Mutating a nanobody against a Rhizobiaceae outer membrane protein

The target, an outer membrane protein from Rhizobiaceae: MKPSNAIPLALLLGAATMPFLGTTDAQAQNRDINQSVFAFGGTMVDADILQASNPFGVTYEDLPIFGLGYQYFPARMGSFRFGLEAGLAGRYGGHPNAEFWGGVVGRYDGFEIGDTVRISPAFTFGISHVTHTQEGRERKNELEGNGDARTLFYLGPELNLSFNAMPDVDFFWRIHHRSGAWGTLGDMHGGSSANVVGVRFNF

The starting nanobody, numbered sequentially rather than by an antibody scheme: QLQLVESGGGLVQAGGSMRLSCAASRNIGFLEVGWHRQAPGKQRELVAKIYGTKTYYADSVKGRFTISRDNTKNTVYLQMNSLKVEDTAVYYCAAEDRRIGEEYWGQGTQVTVSS

Predicted complex (target, then binder):
């Protein structure tokens, strides 16, 4: 196993033990919800991140992706929460390959509709590594960019929906996006997007 | 801004029943809402709380007290049965958004249980 493949798993295992240490003090029964685990599925799209924001008007590549992740939110400011995310995914339909990403996440939990629904926009920014670039748009962009698209920036704009009957659970839609450059390159070299939906458990 | 107003306190004989109400000034559907009490000379302690469909009760009140919520009235209730002299305290309603950490407290209502 490559060293990069072990780092996301070790972070996930290490982060899972922090809630356990907190639970030894939680015999007093009052801890804020500041962690999550999530799972998602979807498919890659033949579009950039902006076009992928219209999931009904975008072309899908029949290249499924399934993933798991963890978030830790140590900081908050009003209804904003800020923290770290790490994740891993399998990408299929072409040659199977793995993805690992990690970064910072910001989230706003202040939009409520009546007493039943909360809408929470979020954004994750970081670094993504894949074991092999995927067929379709990603491989095409890699070849045209004369580069190596295995390590790229990660951008994950997301919308969450939660219900007061299940306050520990989010249902979300995310654009799972890997980008060749941030503001320093004129064109994307080796970028790709997927539309994914998932479930998050908060604790 | 959220304001919480307790009502229903007063004097009751031991073995009796009393219902406290906590009226909120706006929607509380996503909040953890609960009751705390503080007896003279003691620290404030959690009595009961409700979050989504989950409830919690302190051991000293389990089986005697029931917390419930009416979201259409933005109100949380504490039904107190089989009251004991040891239940004498000021009872406070509190609400918290557990994701963003905002807390809101009421002014308290006195419950006195006479023997």

All structures and binding effects described here are computed, not measured in a laboratory.

What does K54→R/R99→N do to the starting nanobody, the first reference?

Prediction: The mutant is predicted to bind worse. In CDR3, R99 lies against target R81, hydrogen bonds to the P167 backbone and forms a salt bridge with D170, whereas the shorter asparagine only grazes the target. In CDR2, R54 gains a salt bridge with target D168, apparently too little to compensate.

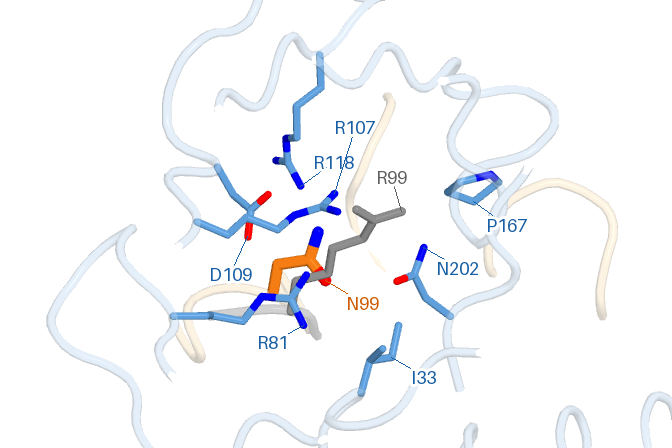
R99→N near target R81, R118 and P167, with the old side chain in gray, the new one in orange and target residues in blue. Here and below, any dashes link polar atoms that lie close in one sampled model; a bond that most other predictions lack is treated as absent in the text.

How does R98→T/R99→S fare?

Prediction: It is predicted to bind far worse, and cannot be placed reliably on the target. In the reference, R98 hydrogen bonds to the backbone of target R31 and I33 and rests against I33, while R99 reaches target P167 and D170. Shortening both neighbors probably removes much of CDR3's hold.

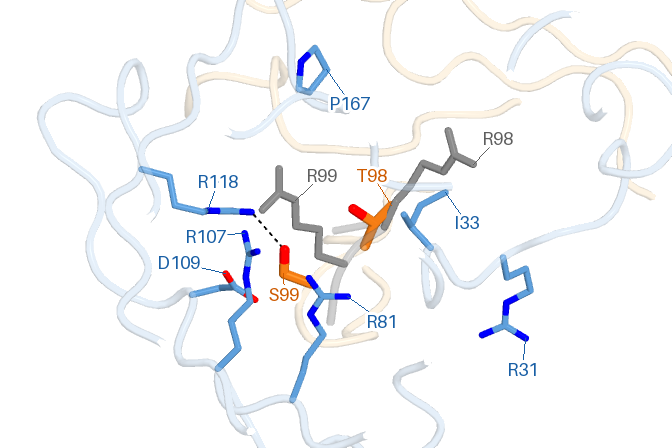
R98→T/R99→S beside target R31, I33, R81 and P167.

What is the effect of Y51→F/G101→F?

Prediction: This mutant is predicted to bind worse. Y51 in CDR2 sits against target I33 and P167, but phenylalanine, lacking the hydroxyl, keeps only P167. The new ring at 101 in CDR3 merely brushes target R76. Binder N27 also loses its hydrogen bond to the target G114 backbone. Either mutation could be responsible.

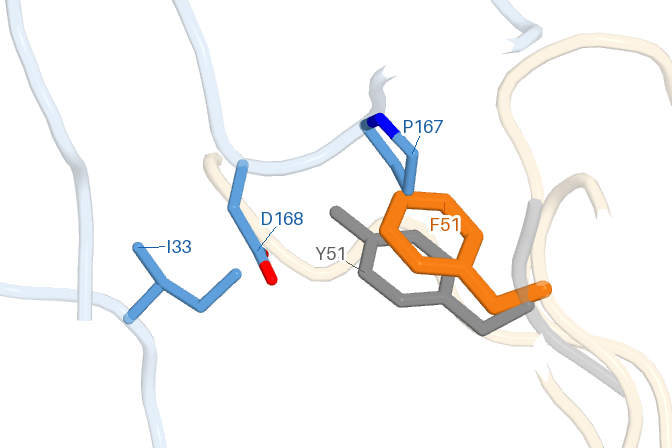
Y51→F next to target I33, P167 and D168.

What happens with N27→H/Y51→K/Y56→T?

Prediction: Predicted binding is far worse, with no dependable complex to inspect. In the reference, N27 in CDR1 contacts target G114 and D115, Y51 covers target I33 and P167, and Y56 in CDR2 hardly reaches target Q29. Lysine may be a poor substitute for a ring on that nonpolar patch, but its effect is not isolated.

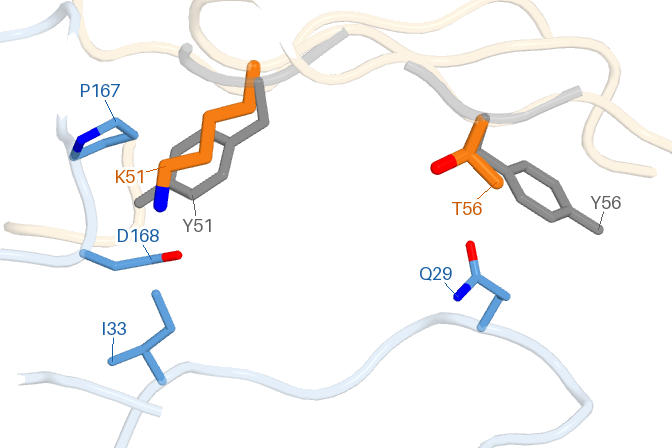
Y51→K/Y56→T near target Q29, I33, P167 and D168, with the mutant laid onto the reference pose.

What does R99→Y do by itself?

Prediction: The mutant is predicted to bind better and becomes the reference. Arginine puts a positive charge close to target R81, R107 and R118. Tyrosine keeps the hydrogen bond to the target P167 backbone, adds one to D168, and fits against I33, R81 and N202. Less repulsion and broader packing seem to outweigh the lost salt bridges from R99 to target D170 and from binder D97 to target R118.

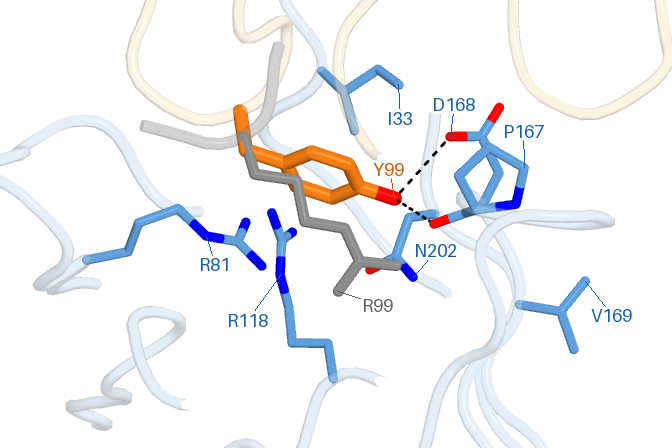
R99→Y among target I33, R81, P167, D168 and N202.

How does Y51→H/G52→N compare with this reference?

Prediction: It is predicted to bind much worse. H51 still hydrogen bonds to target D168 but gives up tyrosine's packing against P167 and D168, which binder N52 now contacts. The nanobody shifts, separating its F30 from target V117 and breaking the bond from Y99 to target D168. Filling the space left by glycine may push the binder out of position.

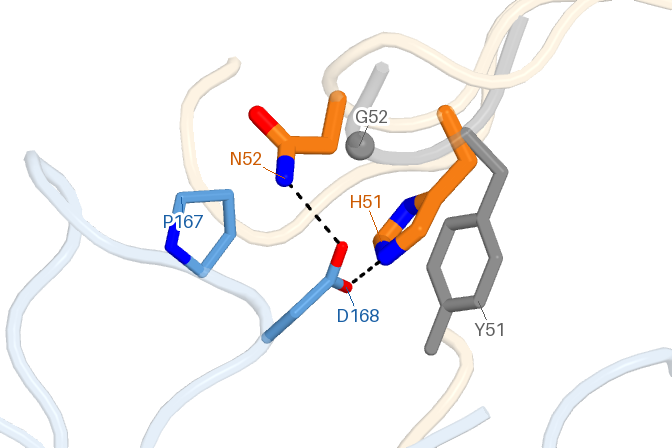
Y51→H/G52→N at target P167 and D168, with the reference binder laid onto the mutant's pose.

What comes of N27→G/G29→S/R98→G?

Prediction: The computed result is far worse binding and no trustworthy arrangement of the chains. The glycines remove the side chains of N27, which contacts target E112 and D115, and R98, which lies along target R31 and I33. They may also loosen both loops. G29 in CDR1 only skims target N164, and serine's contribution cannot be separated here.

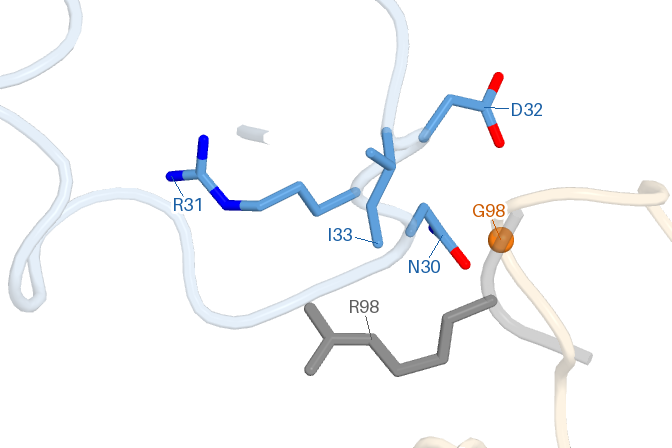
R98→G alongside target N30, R31, D32 and I33.

What about G29→S/E96→H/I100→L?

Prediction: This combination is predicted to bind better and is carried forward as the reference. S29 hydrogen bonds to the target D115 backbone and leans on N164. In CDR3, E96 faces the like charge of target D32, whereas H96 hydrogen bonds to it and packs against R31 and D32. L100 trades isoleucine's contacts with target R76 and G78 for S79. The new bonds and reduced repulsion plausibly explain the gain, even though binder Y51 and Y99 lose their hydrogen bonds to target D168.

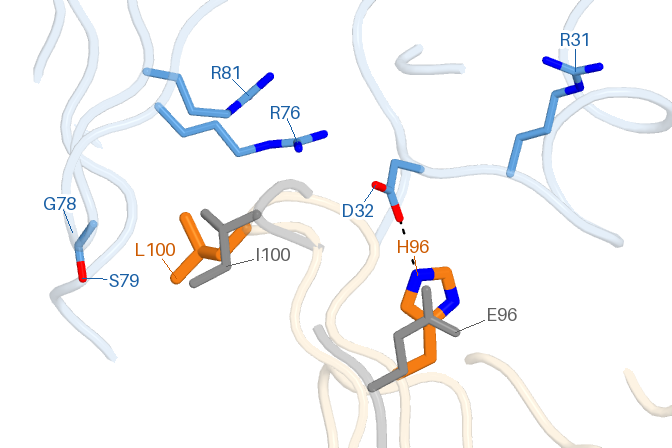
E96→H/I100→L with target R31, D32, R76, G78 and S79.

How does the nanobody respond to F30→A/L100→G?

Prediction: It is predicted to bind far worse. F30 in CDR1 nestles among target E112, T116, V117, R118, S162, F163 and N164, while alanine makes only glancing contact with R118 and N164. Glycine at 100 loses leucine's packing against target S79. Emptying the space around the ring is probably costly, though both mutations remove contact.

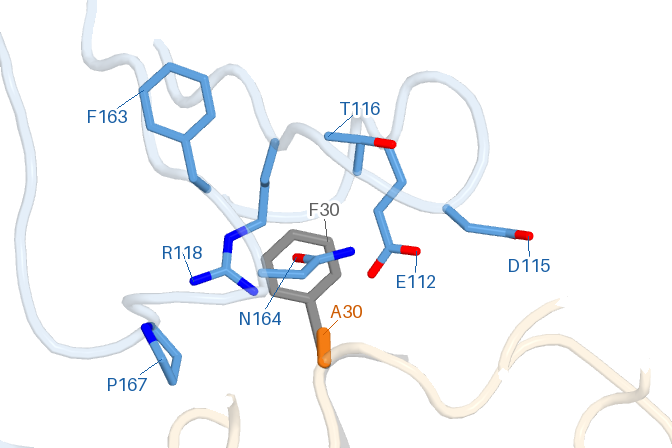
F30→A amid target E112, T116, R118, F163 and N164.

What does K54→S do?

Prediction: The mutant is predicted to bind about as well as the reference, which keeps K54. Neither lysine nor serine at this CDR2 position holds a consistent contact with the target, which probably explains the tolerance. Binder Y51 and R98 gain polar contacts with target D168, without evident benefit.

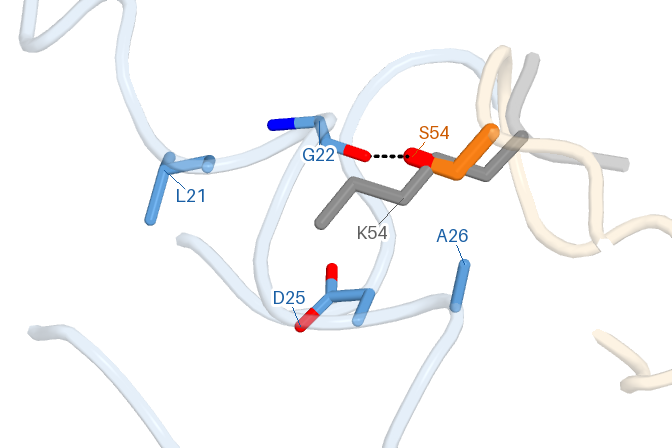
K54→S shown with target L21, G22, D25 and A26.

What follows from Y51→L/R98→Y?

Prediction: Much worse binding is predicted, and the nanobody's position becomes uncertain. In the reference, Y51 rests on target P167 and D168, and R98 bonds to the backbone of target R31 and I33. Leucine lacks the flat ring and tyrosine lacks arginine's flexible, charged arm, so both sites may suffer.

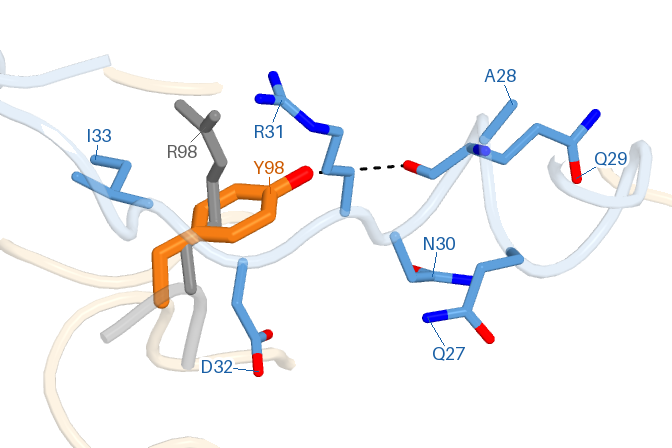
R98→Y beside the target stretch from Q27 to I33.

How does L31→Y/D97→N fare?

Prediction: The pair is predicted to bind better, and both mutations join the reference. D97 in CDR3 has only faint contact with target D32, but N97 hydrogen bonds to target E112. An amide can donate a bond to glutamate, which aspartate would repel. Y31 in CDR1 just reaches target E112, where leucine has no lasting contact. Binder Y51, H96 and R98 also gain hydrogen bonds to target D168, R31 and N30, respectively, so some benefit may be indirect.

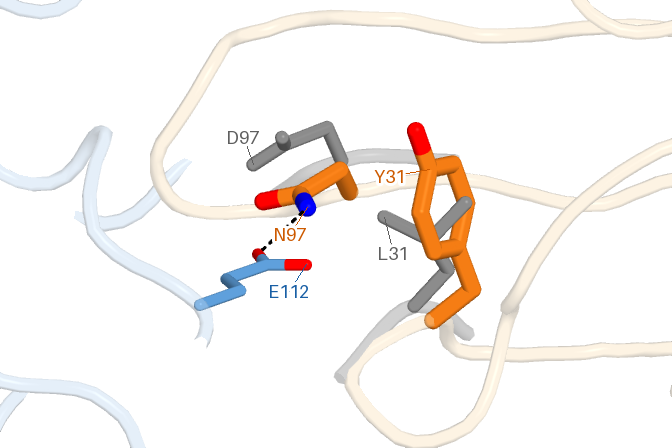
L31→Y/D97→N near target E112.

What is the effect of T53→M/Y99→D/G101→D?

Prediction: This mutant is predicted to bind far worse and yields no reliable binding geometry. In the reference, T53 in CDR2 pairs backbone to backbone with target A165, Y99 bonds to target P167, D168 and N202, and G101 grazes target D32 and R76. Losing the ring and adding negative charge near acidic target residues are both plausible causes.

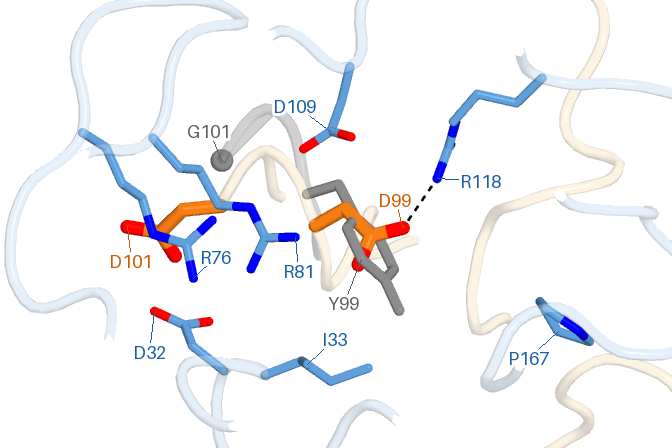
Y99→D/G101→D among target D32, R76, R81, D109 and R118.

What happens with F30→Q/H96→W?

Prediction: Binding is predicted to be much worse. Q30 hydrogen bonds to target F163 and N164 but abandons the rest of phenylalanine's broad packing. W96 still lies against target R31 and D32, without histidine's hydrogen bonds. The nanobody moves, and its S29 and T53 lose their bonds to target D115 and A165. A new salt bridge from binder R26 to target E112 does not appear to make up for this.

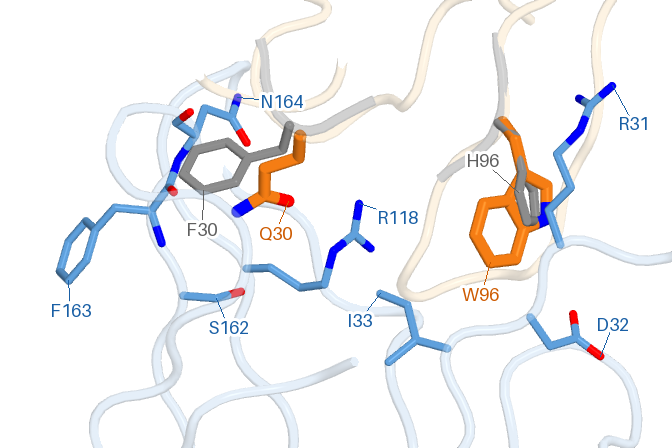
F30→Q/H96→W near target R31, D32, F163 and N164, with the reference binder laid onto the mutant's pose.

What about F30→L/H96→G/N97→H?

Prediction: It is predicted to bind far worse, leaving no credible complex from which to read new contacts. Leucine is nonpolar but may underfill the space F30 occupies. Glycine removes the H96 side chain from target R31 and D32, and histidine may not reproduce the bond from N97 to target E112. Their separate costs are unknown.

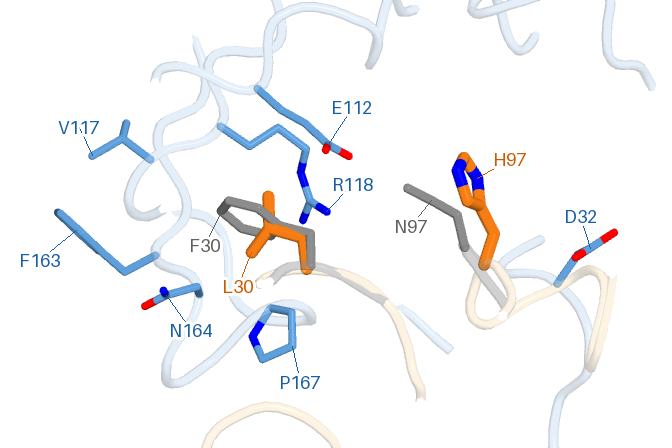
F30→L/N97→H near target E112, R118, F163 and N164, with the mutant laid onto the reference pose.

How does Y51→R/R98→N compare with the reference?

Prediction: The mutant is predicted to bind much worse. R51 stays against target P167 and forms a salt bridge with D168, while position 98 loses its own bridge to that residue. N98 keeps the contacts with target I33 and bonds to the backbone of R31 instead of N30. Binder H96 lets go of target R31. With so much preserved, the contacts do not fully explain the size of the drop.

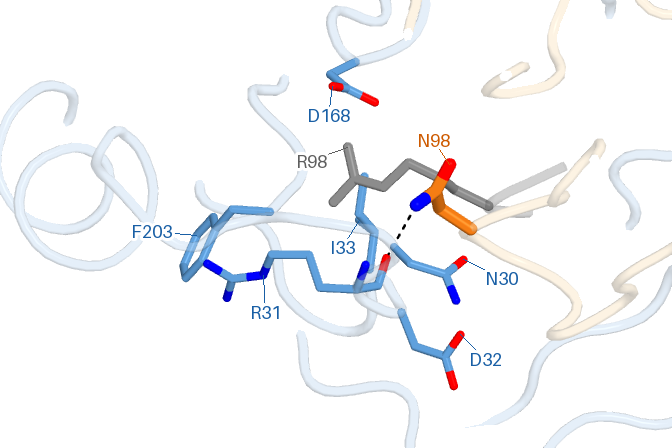
R98→N with target N30, R31, I33 and D168.

What does Y99→D do by itself?

Prediction: Far worse binding is predicted. Aspartate forms salt bridges with target R81 and R118, but sits near the like charge of D109. It also gives up tyrosine's packing and hydrogen bonds around target I33, P167, D168 and N202. This site of mixed charge seems to prefer a large neutral side chain to either charge, and the result for the mutant carrying N99 suggests that neutrality alone is not enough.

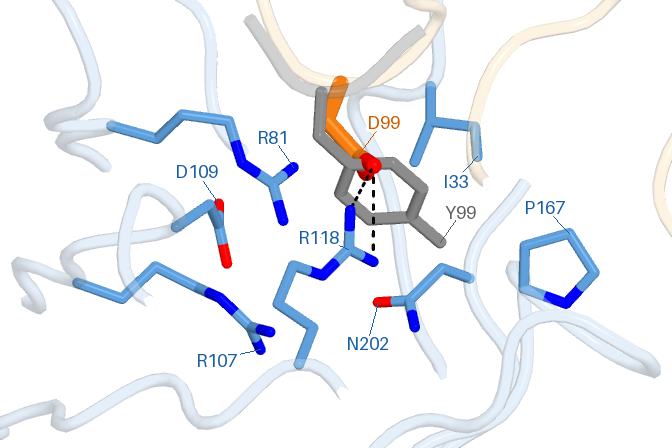
Y99→D among target R81, D109, R118, P167 and N202.

What comes of S29→G/N97→E?

Prediction: It is predicted to bind worse, so the reference stands. Glycine loses serine's hydrogen bond to the target D115 backbone and most of its contact with N164. E97 exchanges the bond to target E112 for a salt bridge with R118. Target D168 gains a salt bridge with binder K54 but loses its polar links to Y51 and R98. The new charge pairs apparently do not repay these losses.

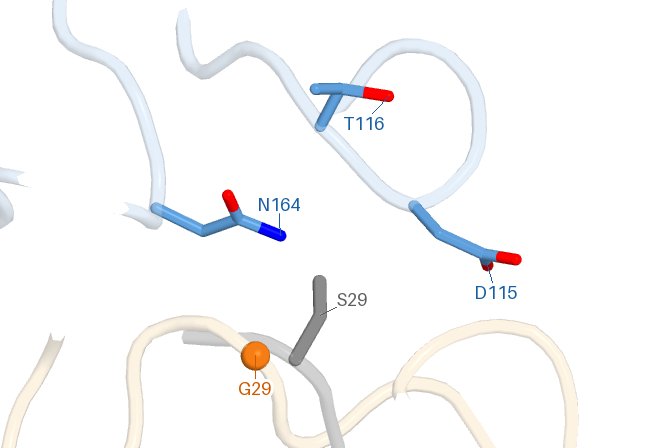
S29→G beside target D115, T116 and N164.

The best design overall carries G29→S/L31→Y/E96→H/D97→N/R99→Y/I100→L. It is predicted to bind far better than the starting nanobody, and its interface is modelled with confidence.

Its sequence: QLQLVESGGGLVQAGGSMRLSCAASRNISFYEVGWHRQAPGKQRELVAKIYGTKTYYADSVKGRFTISRDNTKNTVYLQMNSLKVEDTAVYYCAAHNRYLGEEYWGQGTQVTVSS

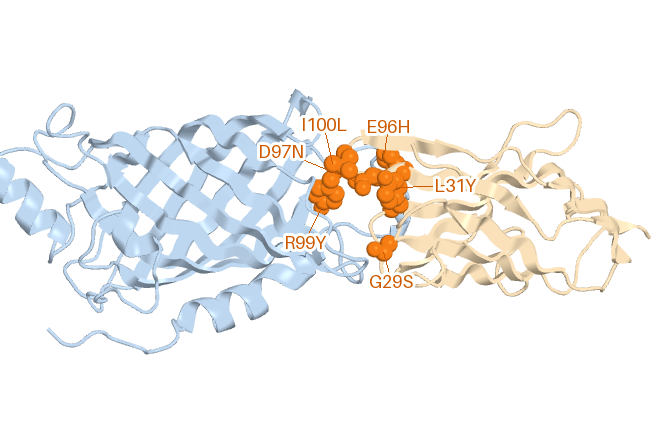
The whole final complex, with the target in pale blue, the binder in pale orange and side chains that differ from the start as orange spheres.

Against this target, the predictions favor aromatic side chains at binder positions 30, 51 and 99. The clearest case is Y99, tested alone, which combines packing and hydrogen bonding among target I33, R118, P167, D168 and N202. F30 fills the site formed by target E112, T116 to R118 and S162 to N164, and Y51 covers target P167 and D168. Binder R98 ties CDR3 to the backbone of target N30 and I33 and pairs with D168. Every mutant replacing F30, Y51 or R98 is predicted to bind worse, although each carries other mutations too.

Around these anchors, the predictions favor polar side chains that hydrogen bond: S29 for the target D115 backbone, H96 for target R31 and D32, and N97 for target E112. These are supported only in combinations, as are Y31 and L100. Binder T53 adds a backbone bond to target A165, while position 54 tolerates serine. The predictions argue against shrinking the anchors, placing acidic residues at 96, 97 or 99, and trading close packing and hydrogen bonds for a salt bridge.